Antibody Fv mutations against a Paracoccaceae STAS domain protein

Target, a STAS domain-containing protein from Paracoccaceae: MVSGISLPENLDLGGASAFAEQLLGLRGENLGLDASAVQRLSGVGLEVLVAAALQWRADGKALEIIGWSEAALQALETLGASPSELFDEV

Starting Fv: VH: QVQLLESGGKLVKPGGSLRLSCAASGFSFDVSQDIWIRQAPGKGLEWISYIGFSEGITIYADSLMGRFTISRDNAKNSLYLQMNSLRTEDTAVYYCARREVPAGAVILGGPRLDHWGQGTLVTVSS VL: DIVMTQSPLSLPVTPGEPASISCRSSQSLLDIFGRNYLEWYLQKPGQSPQLLIYLASRRASGVPDRFSGSGSGTDFTLKISRVEAEDAGVYYCMQNYRYPYTFGGGTKVEIK

The two are predicted to dock like this:
């Protein structure tokens, strides 16, 4: 079974917790995330994405994040720290 | 072994419509990333559309926006390209390509084109 | 859009000799995790393309070790250590970092 959802425009303190709750409800299925609408991505938002990657891998389910907006890519660069190797493509 | 077979290519008049199919077969994982690529006669490769794990997550080359629609029927393991308002510059061999996605994979980039079909020729001419 | 520029456009090669193909991108393909989203494809005469190299330097399954990819950021190279007759065809680089995903213009390798 496959689920697909959009990342919210704001993956910051205001939006990250609600999005994390949404992800919990999608556990147990392969998941596609559309990153095209993201306007703000903070360290807390990145932590939610890292936690999702860890959880989907532990669940033995696939996760994609595609369509990264320009704003999201710039935010990742600004945050400076590489996430763990758990974001590796295999 | 995964195999991809395109079908539906034919001669169509400008302004016409055409639906291409791509049948996938073989043992595979539950999900894939699927792509249409075209190659005009004597020219290079051009990416045209992409569909992710979810059938609702689709991306198109800007030059094709609004005229082509990618879709996938996971139950039939088939990929489609609906082409409308065809123009002579759409004349090309159309390939489908697929990346199978193993369990536990996390994918951040665009698709890797592991498997390609043999192509189907679309000719748009008066 | 990320423009991919290949050189040379045509590369005649004597069998057994090395070959080198260059691909330059208009923007960096290096992500914050250290990965370069650059792929190399070969289209042999009359065939569909086949994947040779992904993530700039990793060989796809079944690809002979005479093929190697290198480079980072904006400059990438495909090398064939000893060209064989079956290596003839058109080589394309492709970036899959940002849509629209784009191919280089191709390098035709001919056996002389």
């Amino acid at each position: 079974m496959v689920s697909g959802i959009s990342l919210p425009e704001n993956l910051d303190l205001g939006g990250a917790s609600a999005f994390a709750e949404q992800l919990l409800g999608l556990r147990g299925e392969n998941l596609g995330l559309d990153a095209s609408a993201v306007q703000r991505l903070s360290g807390v938002g990145l932590e939610v994405l890292v936690a999702a990657a860890l959880q989907w891998r532990a669940d033995g389910k696939a996760l994609e994040i595609i369509g990264w907006s320009e704003a999201a890519l710039q935010a990742l660069e600004t945050l400076g720290a590489s996430p763990s190797e758990l974001f590796d493509e295999v | 072994q995964v195999q991809l077979l395109e079908s539906g290519g034919k001669l169509v008049k400008p302004g016409g419509s055409l639906r291409l199919s791509c049948a996938a077969s073989g043992f595979s994982f539950d999900v894939s990333q699927d792509i249409w690529i075209r190659q005009a006669p004597g020219k290079g490769l051009e990416w045209i559309s992409y569909i992710g794990f979810s059938e609702g997550i689709t991306i198109y080359a800007d030059s094709l926006m609004g005229r082509f629609t990618i879709s996938r029927d996971n139950a039939k393991n088939s990929l489609y390209l609906q082409m409308n308002s065809l123009r002579t510059e759409d004349t090309a061999v159309y390939y489908c390509a697929r990346r199978e996605v193993p369990a536990g994979a996390v994918i951040l980039g665009g698709p890797r084109l592991d498997h390609w079909g043999q192509g189907t020729l679309v000719t748009v001419s008066s | 859009d990320i423009v991919m520029t290949q050189s040379p456009l045509s590369l005649p090669v004597t069998p057994g000799e090395p070959a080198s193909i260059s691909c330059r991108s208009s923007q960096s393909l290096l992500d914050i995790f250290g990965r370069n989203y650059l792929e190399w494809y070969l289209q042999k005469p009359g065939q569909s393309p086949q994947l040779l190299i992904y993530l700039a330097s990793r060989r796809a399954s079944g690809v002979p070790d005479r093929f190697s990819g290198s480079g980072s950021g904006t400059d990438f190279t495909l090398k064939i250590s000893r060209v064989e007759a079956e290596d003839a065809g058109v080589y394309y680089c492709m970036q899959n970092y940002r849509y629209p995903y784009t191919f280089g213009g191709g390098t035709k390798v001919e056996i002389k």

The site centered on the target's Ala62 to Ile66 strand. Around it lay strands at the N-terminus and at Leu31 to Asp34, helical residues such as Glu70 and Leu76, and the C-terminal tail from Phe87 to Val90. In the starting design, CDR-H2 and CDR-H3 of VH met the central strand, while VL lay against the neighboring helices and loops. Residues are numbered sequentially along each chain, not by an antibody scheme. All structures and effects on binding were computed, and none was measured.

Mutant 1. With the starting design as the running best, VH Tyr50 to His together with VH Ala103 to Glu was predicted to be neutral. Tyr50 had hydrogen-bonded to target Glu64 and packed against target Ile66, whereas the shorter histidine only grazed Ile66. Glu103, like the alanine before it, stayed at the margin, brushing target Gly60 and now Lys61 without forming a salt bridge. Elsewhere, VH Gly104 moved its backbone hydrogen bond from target Lys61 to Gly60, VH Phe53 reached target Leu31, and VL Arg98 lost its salt bridge to target Glu70. The contacts do not explain why the losses cost so little. Neither mutation was kept.

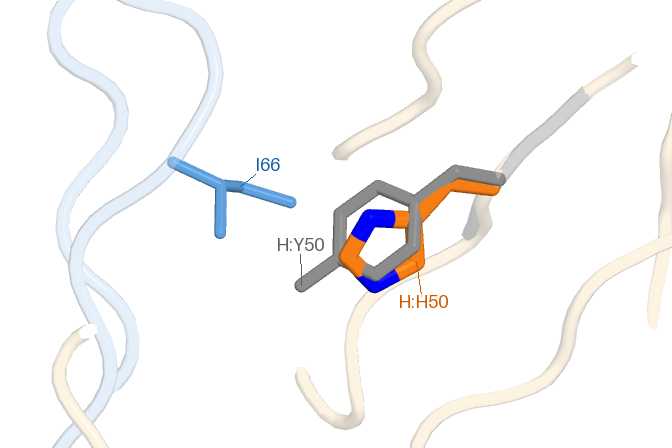
VH Tyr50 to His beside target Ile66, with the old binder laid onto the new pose; in the close-ups the old side chain is gray, the new one orange and the target's residues blue. Each close-up shows one of several predicted models, with close polar atoms joined by dashes; only those that persist from model to model count as bonds in the text.

Mutant 2. Combining VH Gly52 to Pro with VH Arg99 to Leu was computed to be unfavorable, and the pair was dropped. Gly52 had sat at the fringe of target Glu64, while Arg99 had formed a salt bridge with target Glu89 and a hydrogen bond to the backbone of target Val90. The mutant could not be placed reliably on the target, so its contacts were unknown. Leucine can make neither of those polar bonds, and proline restricts a backbone that glycine leaves flexible. Either change could have been responsible.

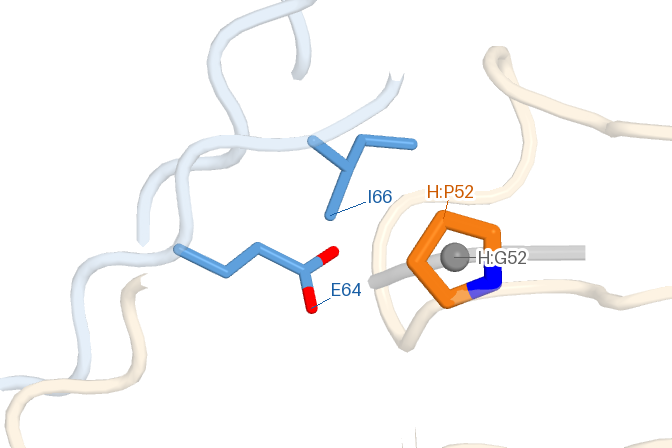
VH Gly52 to Pro, with target Glu64 and Ile66.

Mutant 3. VL Ile32 to Val left the modelled interaction about as strong as before. Isoleucine had rested on target Leu76, and valine, one carbon smaller, kept that contact and added target Glu77. Across the interface, VH Gly56 gained a backbone hydrogen bond with target Gly4, while VH Val106 came away from target Leu63. The helix surface seemed to accept either branched hydrophobic residue, and the running best was unchanged.

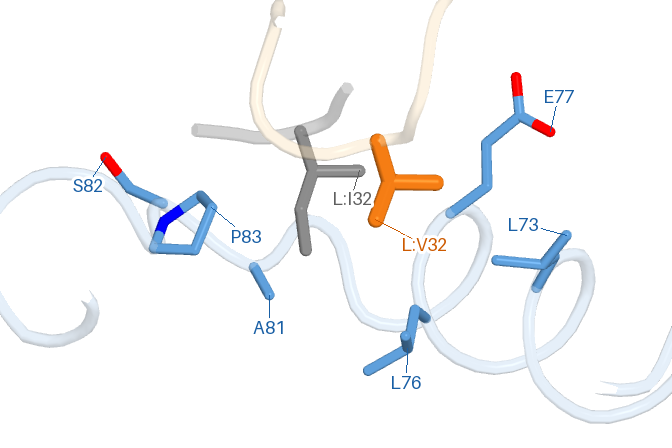
VL Ile32 to Val, with target Leu73, Leu76, Glu77 and Pro83.

Mutant 4. The pairing of VH Ser28 to Thr and VH Ser54 to Asn was predicted to be neutral. Position 28 had no lasting contact with the target in either form. Ser54 had skimmed the target's N-terminal residues and Glu64, whereas the longer asparagine packed against target Asn30 and hydrogen-bonded to its backbone. CDR-H2 gained other contacts too, but in CDR-H3, Gly104 and Leu108 lost their hydrogen bonds to target Lys61 and Trp68. Gains in one loop may have been offset in the other, and the mutations were not carried forward.

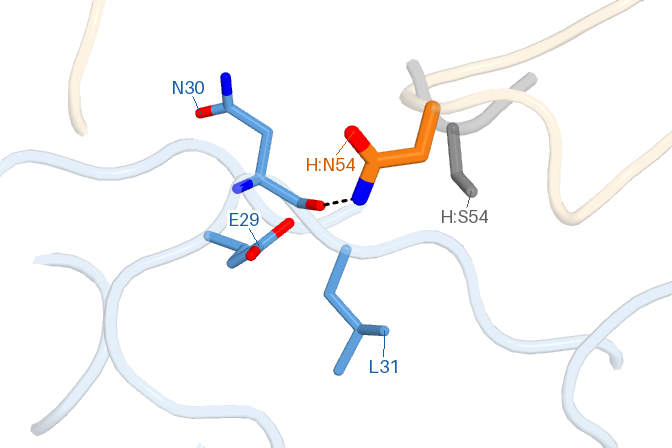
VH Ser54 to Asn near target Glu29, Asn30 and Leu31, with the old binder laid onto the new pose.

Mutant 5. On its own, VH Gly52 to Ile was predicted to be deleterious. The glycine had made only a glancing contact with target Glu64, and the isoleucine mutant yielded no dependable pose. A residue with little contact can still matter: a branched side chain here may have crowded the target's strand or distorted CDR-H2 just before Phe53. The proline mutant fitted the same reading, and glycine was retained.

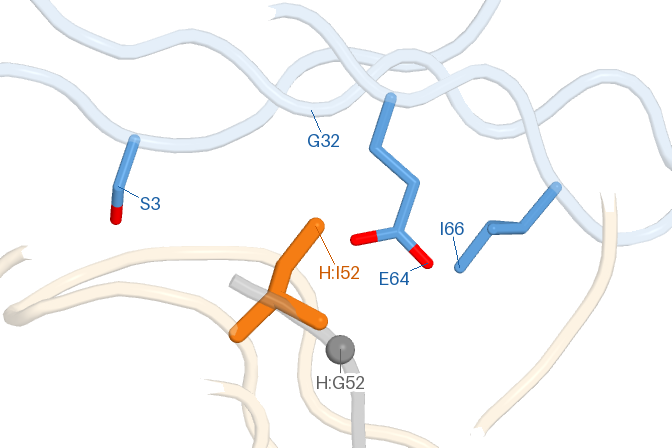
VH Gly52 to Ile, with target Ser3, Gly32, Glu64 and Ile66.

Mutant 6. VL Ile32 to Gln made no appreciable difference to predicted binding and was not adopted. The packing against target Leu76 gave way to light contact with Leu76 and Ala81. Meanwhile, VH Ile57 and Ile59 picked up target Leu33 and Ile66, respectively, and VH Gly104 lost its bond to target Lys61. Since both valine and a polar glutamine were tolerated, VL position 32 probably contributed little.

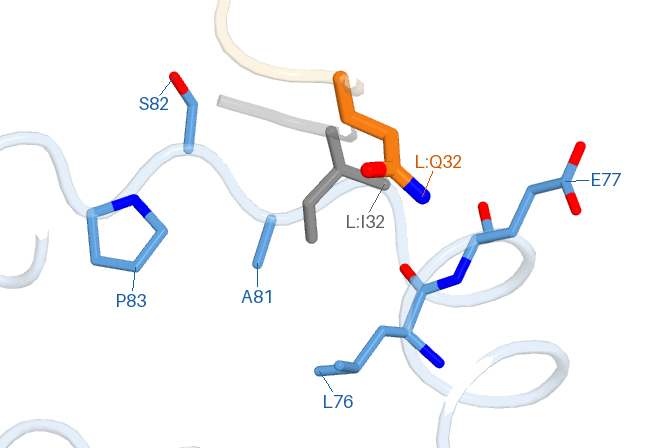
VL Ile32 to Gln, with target Leu76, Glu77, Ala81 and Pro83.

Mutant 7. With VH Phe53 to Tyr, the modelled interaction got weaker. Phe53 had lain across target Ala62, Leu63 and Glu64, with its backbone hydrogen-bonded to Glu64. The mutant's binding mode was uncertain, so the cause could only be inferred. Tyrosine adds just a hydroxyl, but in a close-fitting spot that group needs both room and a hydrogen-bond partner, and it may have lacked one or both. Phenylalanine stayed.

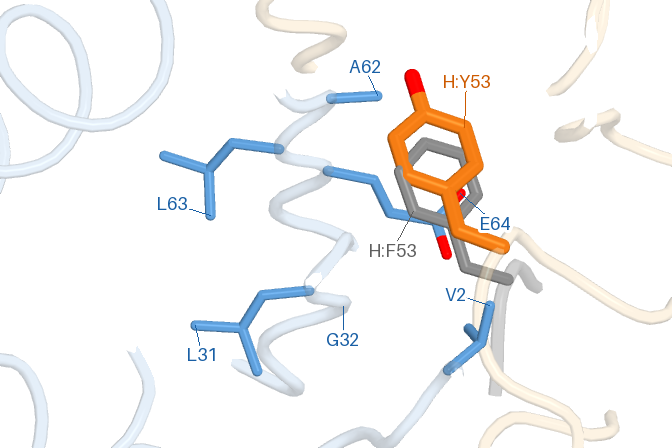
VH Phe53 to Tyr, with target Val2, Leu31, Gly32 and Ala62 to Glu64.

Mutant 8. VH Gly104 to Val was computed to be strongly unfavorable and was discarded. Gly104 had made a backbone hydrogen bond with target Lys61, just ahead of the CDR-H3 segment that ran along the central strand. No trustworthy complex emerged with valine. Glycine can adopt backbone angles that a beta-branched residue disfavors, so the loop may have needed it to turn into position, or there may have been no space for a side chain.

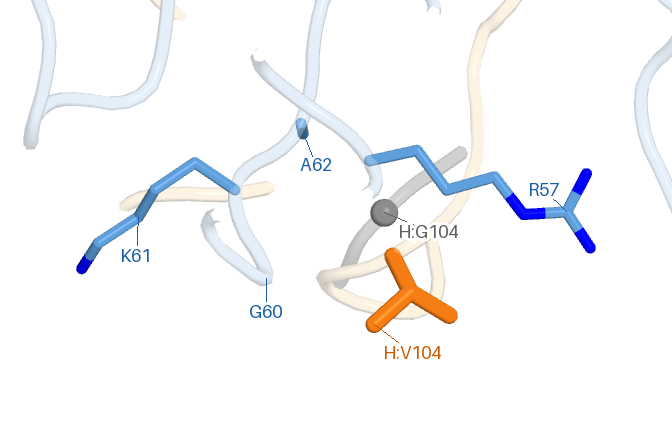
VH Gly104 to Val, with target Arg57, Gly60, Lys61 and Ala62.

Mutant 9. VH Phe53 to Trp plus VH Gly104 to Asp weakened the modelled interaction, and neither was kept. The original residues had held adjoining parts of the target, Ala62 to Glu64 and Lys61, and the double mutant had no well-defined pose. Tryptophan may have been too large, and aspartate may have hindered the loop despite the basic target residues nearby. Their effects could not be separated.

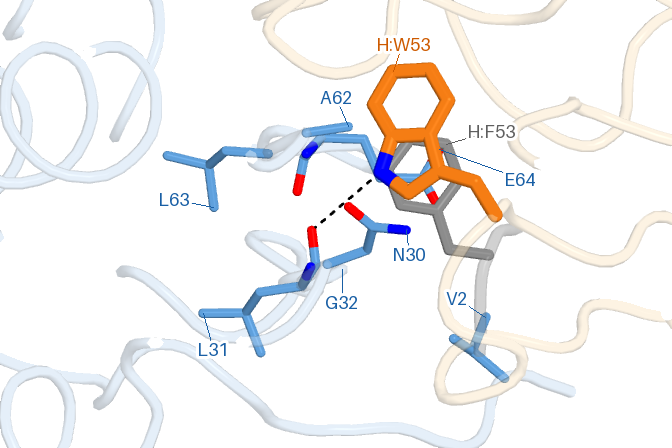
VH Phe53 to Trp, with target Val2, Asn30 to Gly32 and Ala62 to Glu64.

Mutant 10. Together, VH Gly104 to Tyr and VH Arg112 to Ser were predicted to be deleterious, leaving the running best as it was. Gly104 had bonded to the backbone of target Lys61, and Arg112 to that of target Val90. What replaced these contacts could not be determined. Serine was probably too short to reach the tail, and tyrosine again put a side chain where glycine seemed preferred, but the loss could not be assigned to either alone.

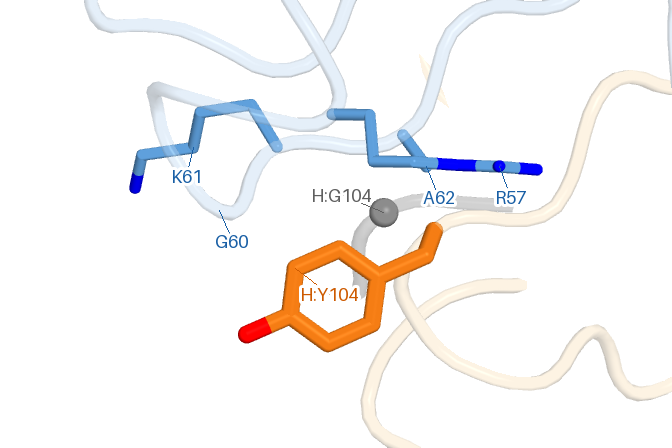
VH Gly104 to Tyr, with target Arg57, Gly60, Lys61 and Ala62.

Mutant 11. VH Ala105 to Leu with VL Arg98 to Lys was computed to be unfavorable and was set aside. Ala105 had paired with target Leu63 through the backbone, and Arg98 had formed a salt bridge with target Glu70. The mutant's placement was unreliable. A branched, nonpolar leucine might have suited the nearby acidic tail poorly, while lysine keeps arginine's charge but offers fewer hydrogen bonds. Neither idea was tested separately.

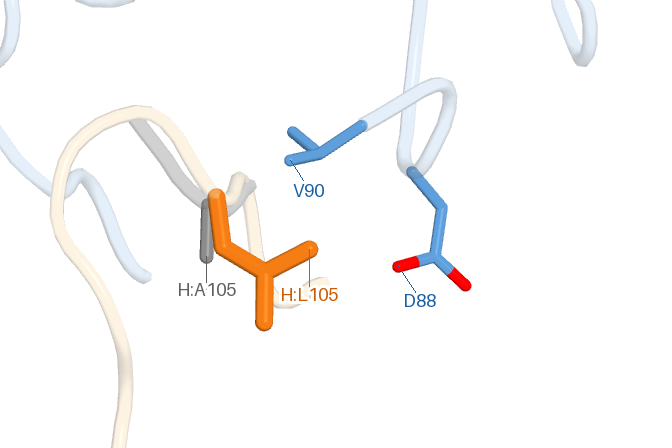
VH Ala105 to Leu, with target Asp88 and Val90.

Mutant 12. When VH Gly52 to Arg was joined by VL Tyr37 to Phe, the modelled interaction became much weaker. Both original residues had been at the edge of contact, Gly52 with target Glu64 and Tyr37 with target Glu89, and no credible pose was found for the mutant. Arginine might seem a natural partner for Glu64, but as with proline and isoleucine, the position probably could not accommodate it. The lost tyrosine hydroxyl may also have mattered. Both mutations were rejected.

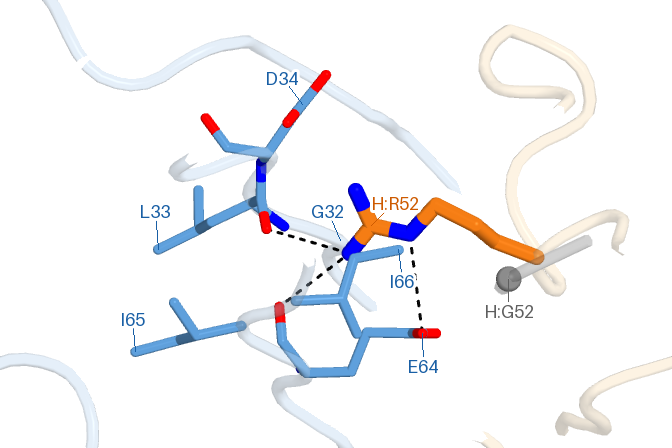
VH Gly52 to Arg, with target Gly32 to Asp34 and Glu64 to Ile66.

Mutant 13. VH Phe53 to His alongside VH Gly104 to Gln was predicted to be strongly deleterious and was not kept. The packing on target Ala62 to Glu64 and the bond to target Lys61 could not be followed, because the pose was too uncertain. Histidine is smaller and more polar than phenylalanine, so with the tyrosine and tryptophan results it suggested a preference for a nonpolar ring of one size. Glutamine at 104 could, however, have caused the loss by itself.

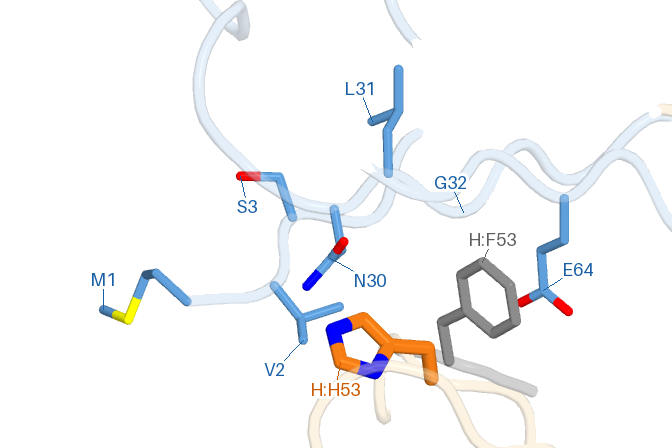
VH Phe53 to His near target Met1 to Ser3, Asn30 to Gly32 and Glu64, with the mutant laid onto the earlier design's pose.

Mutant 14. VH Ile57 to Leu combined with VH Ala105 to Lys was predicted to be strongly beneficial, and this mutant became the running best. Leu57 kept the isoleucine's packing on target Gly32 and Ile66 and added Glu64. Lys105 preserved the backbone bond to target Leu63 and extended to pack against target Asp88 and Val90. Its slender, positively charged side chain may have suited the acidic tail in a way that leucine could not, although no salt bridge appeared.

Nearby, VH Ser54 and Thr58 gained hydrogen bonds to the backbone of target Gly32 and Ser3, respectively, and VH Val31 reached target Ala62. The gain came despite VH Arg99 losing its salt bridge to target Glu89 and VH Leu108 losing both its packing on target Ile65 and its hydrogen bond to Trp68. Neither mutation could be credited alone.

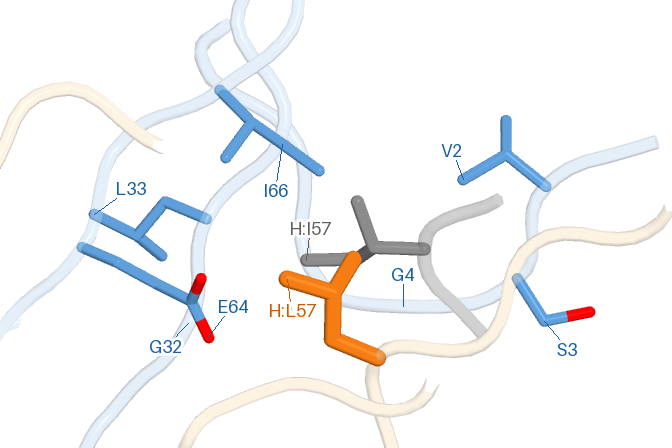
VH Ile57 to Leu, with target Val2 to Gly4, Gly32, Leu33, Glu64 and Ile66.

Mutant 15. Added to that running best, VH Leu108 to Thr was computed to be favorable and was carried forward. Leucine had packed against target Trp68 and Phe87. Threonine kept the Phe87 contact and formed hydrogen bonds to Trp68 and to the backbone of target Ile65. This spot offered polar groups next to an aromatic surface, which probably suited a small residue bearing both a hydroxyl and a methyl. Farther away, VH Gly56 gained a backbone bond with target Gly4, and VH Tyr60 stopped packing on target Met1.

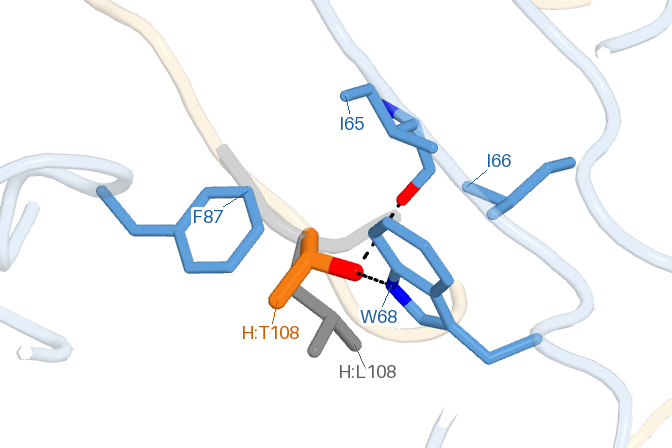
VH Leu108 to Thr, with target Ile65, Ile66, Trp68 and Phe87.

The best design overall was mutant 15, which carried VH Ile57 to Leu, Ala105 to Lys and Leu108 to Thr. Its interface was modelled with confidence, and it was predicted to bind far better than the starting Fv.

Final Fv: VH: QVQLLESGGKLVKPGGSLRLSCAASGFSFDVSQDIWIRQAPGKGLEWISYIGFSEGLTIYADSLMGRFTISRDNAKNSLYLQMNSLRTEDTAVYYCARREVPAGKVITGGPRLDHWGQGTLVTVSS VL: DIVMTQSPLSLPVTPGEPASISCRSSQSLLDIFGRNYLEWYLQKPGQSPQLLIYLASRRASGVPDRFSGSGSGTDFTLKISRVEAEDAGVYYCMQNYRYPYTFGGGTKVEIK

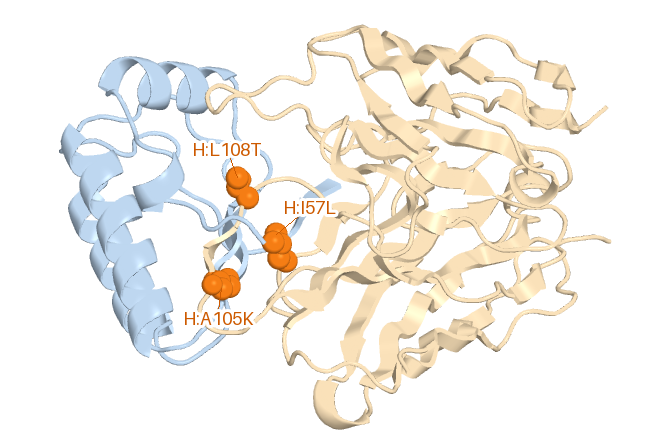
The whole final complex, with the target in pale blue, the binder in pale orange and the side chains that differ from the start as orange spheres.

For this target, the predictions favored a binder that pairs with exposed backbone. VH Lys105, Ile107 and Thr108 bonded along target Leu63 and Ile65, while VH Gly56, Thr58 and Tyr60 bonded along the target's N-terminus. Target Glu64 was a hub, taking hydrogen bonds from VH Gln33, Tyr50 and the backbone of Phe53. Nonpolar packing came from VH Leu57 on target Ile66, VH Val106 among target Ala53, Leu63 and Phe87, and VL Phe33 on target Pro83 and Phe87. VH Arg99 and Arg112 held the backbone of target Val90.

The favored side chains were glycine at VH 52 and 104, phenylalanine at VH 53, leucine at VH 57 together with a long, basic lysine at VH 105, and a small hydroxyl-bearing threonine at VH 108. VL 32 tolerated change without predicted benefit, as did VH 28, 50, 54 and 103 in the pairs tried. The predictions argued against replacing either glycine, even where a charged partner lay close, and against making the ring at VH 53 larger or more polar.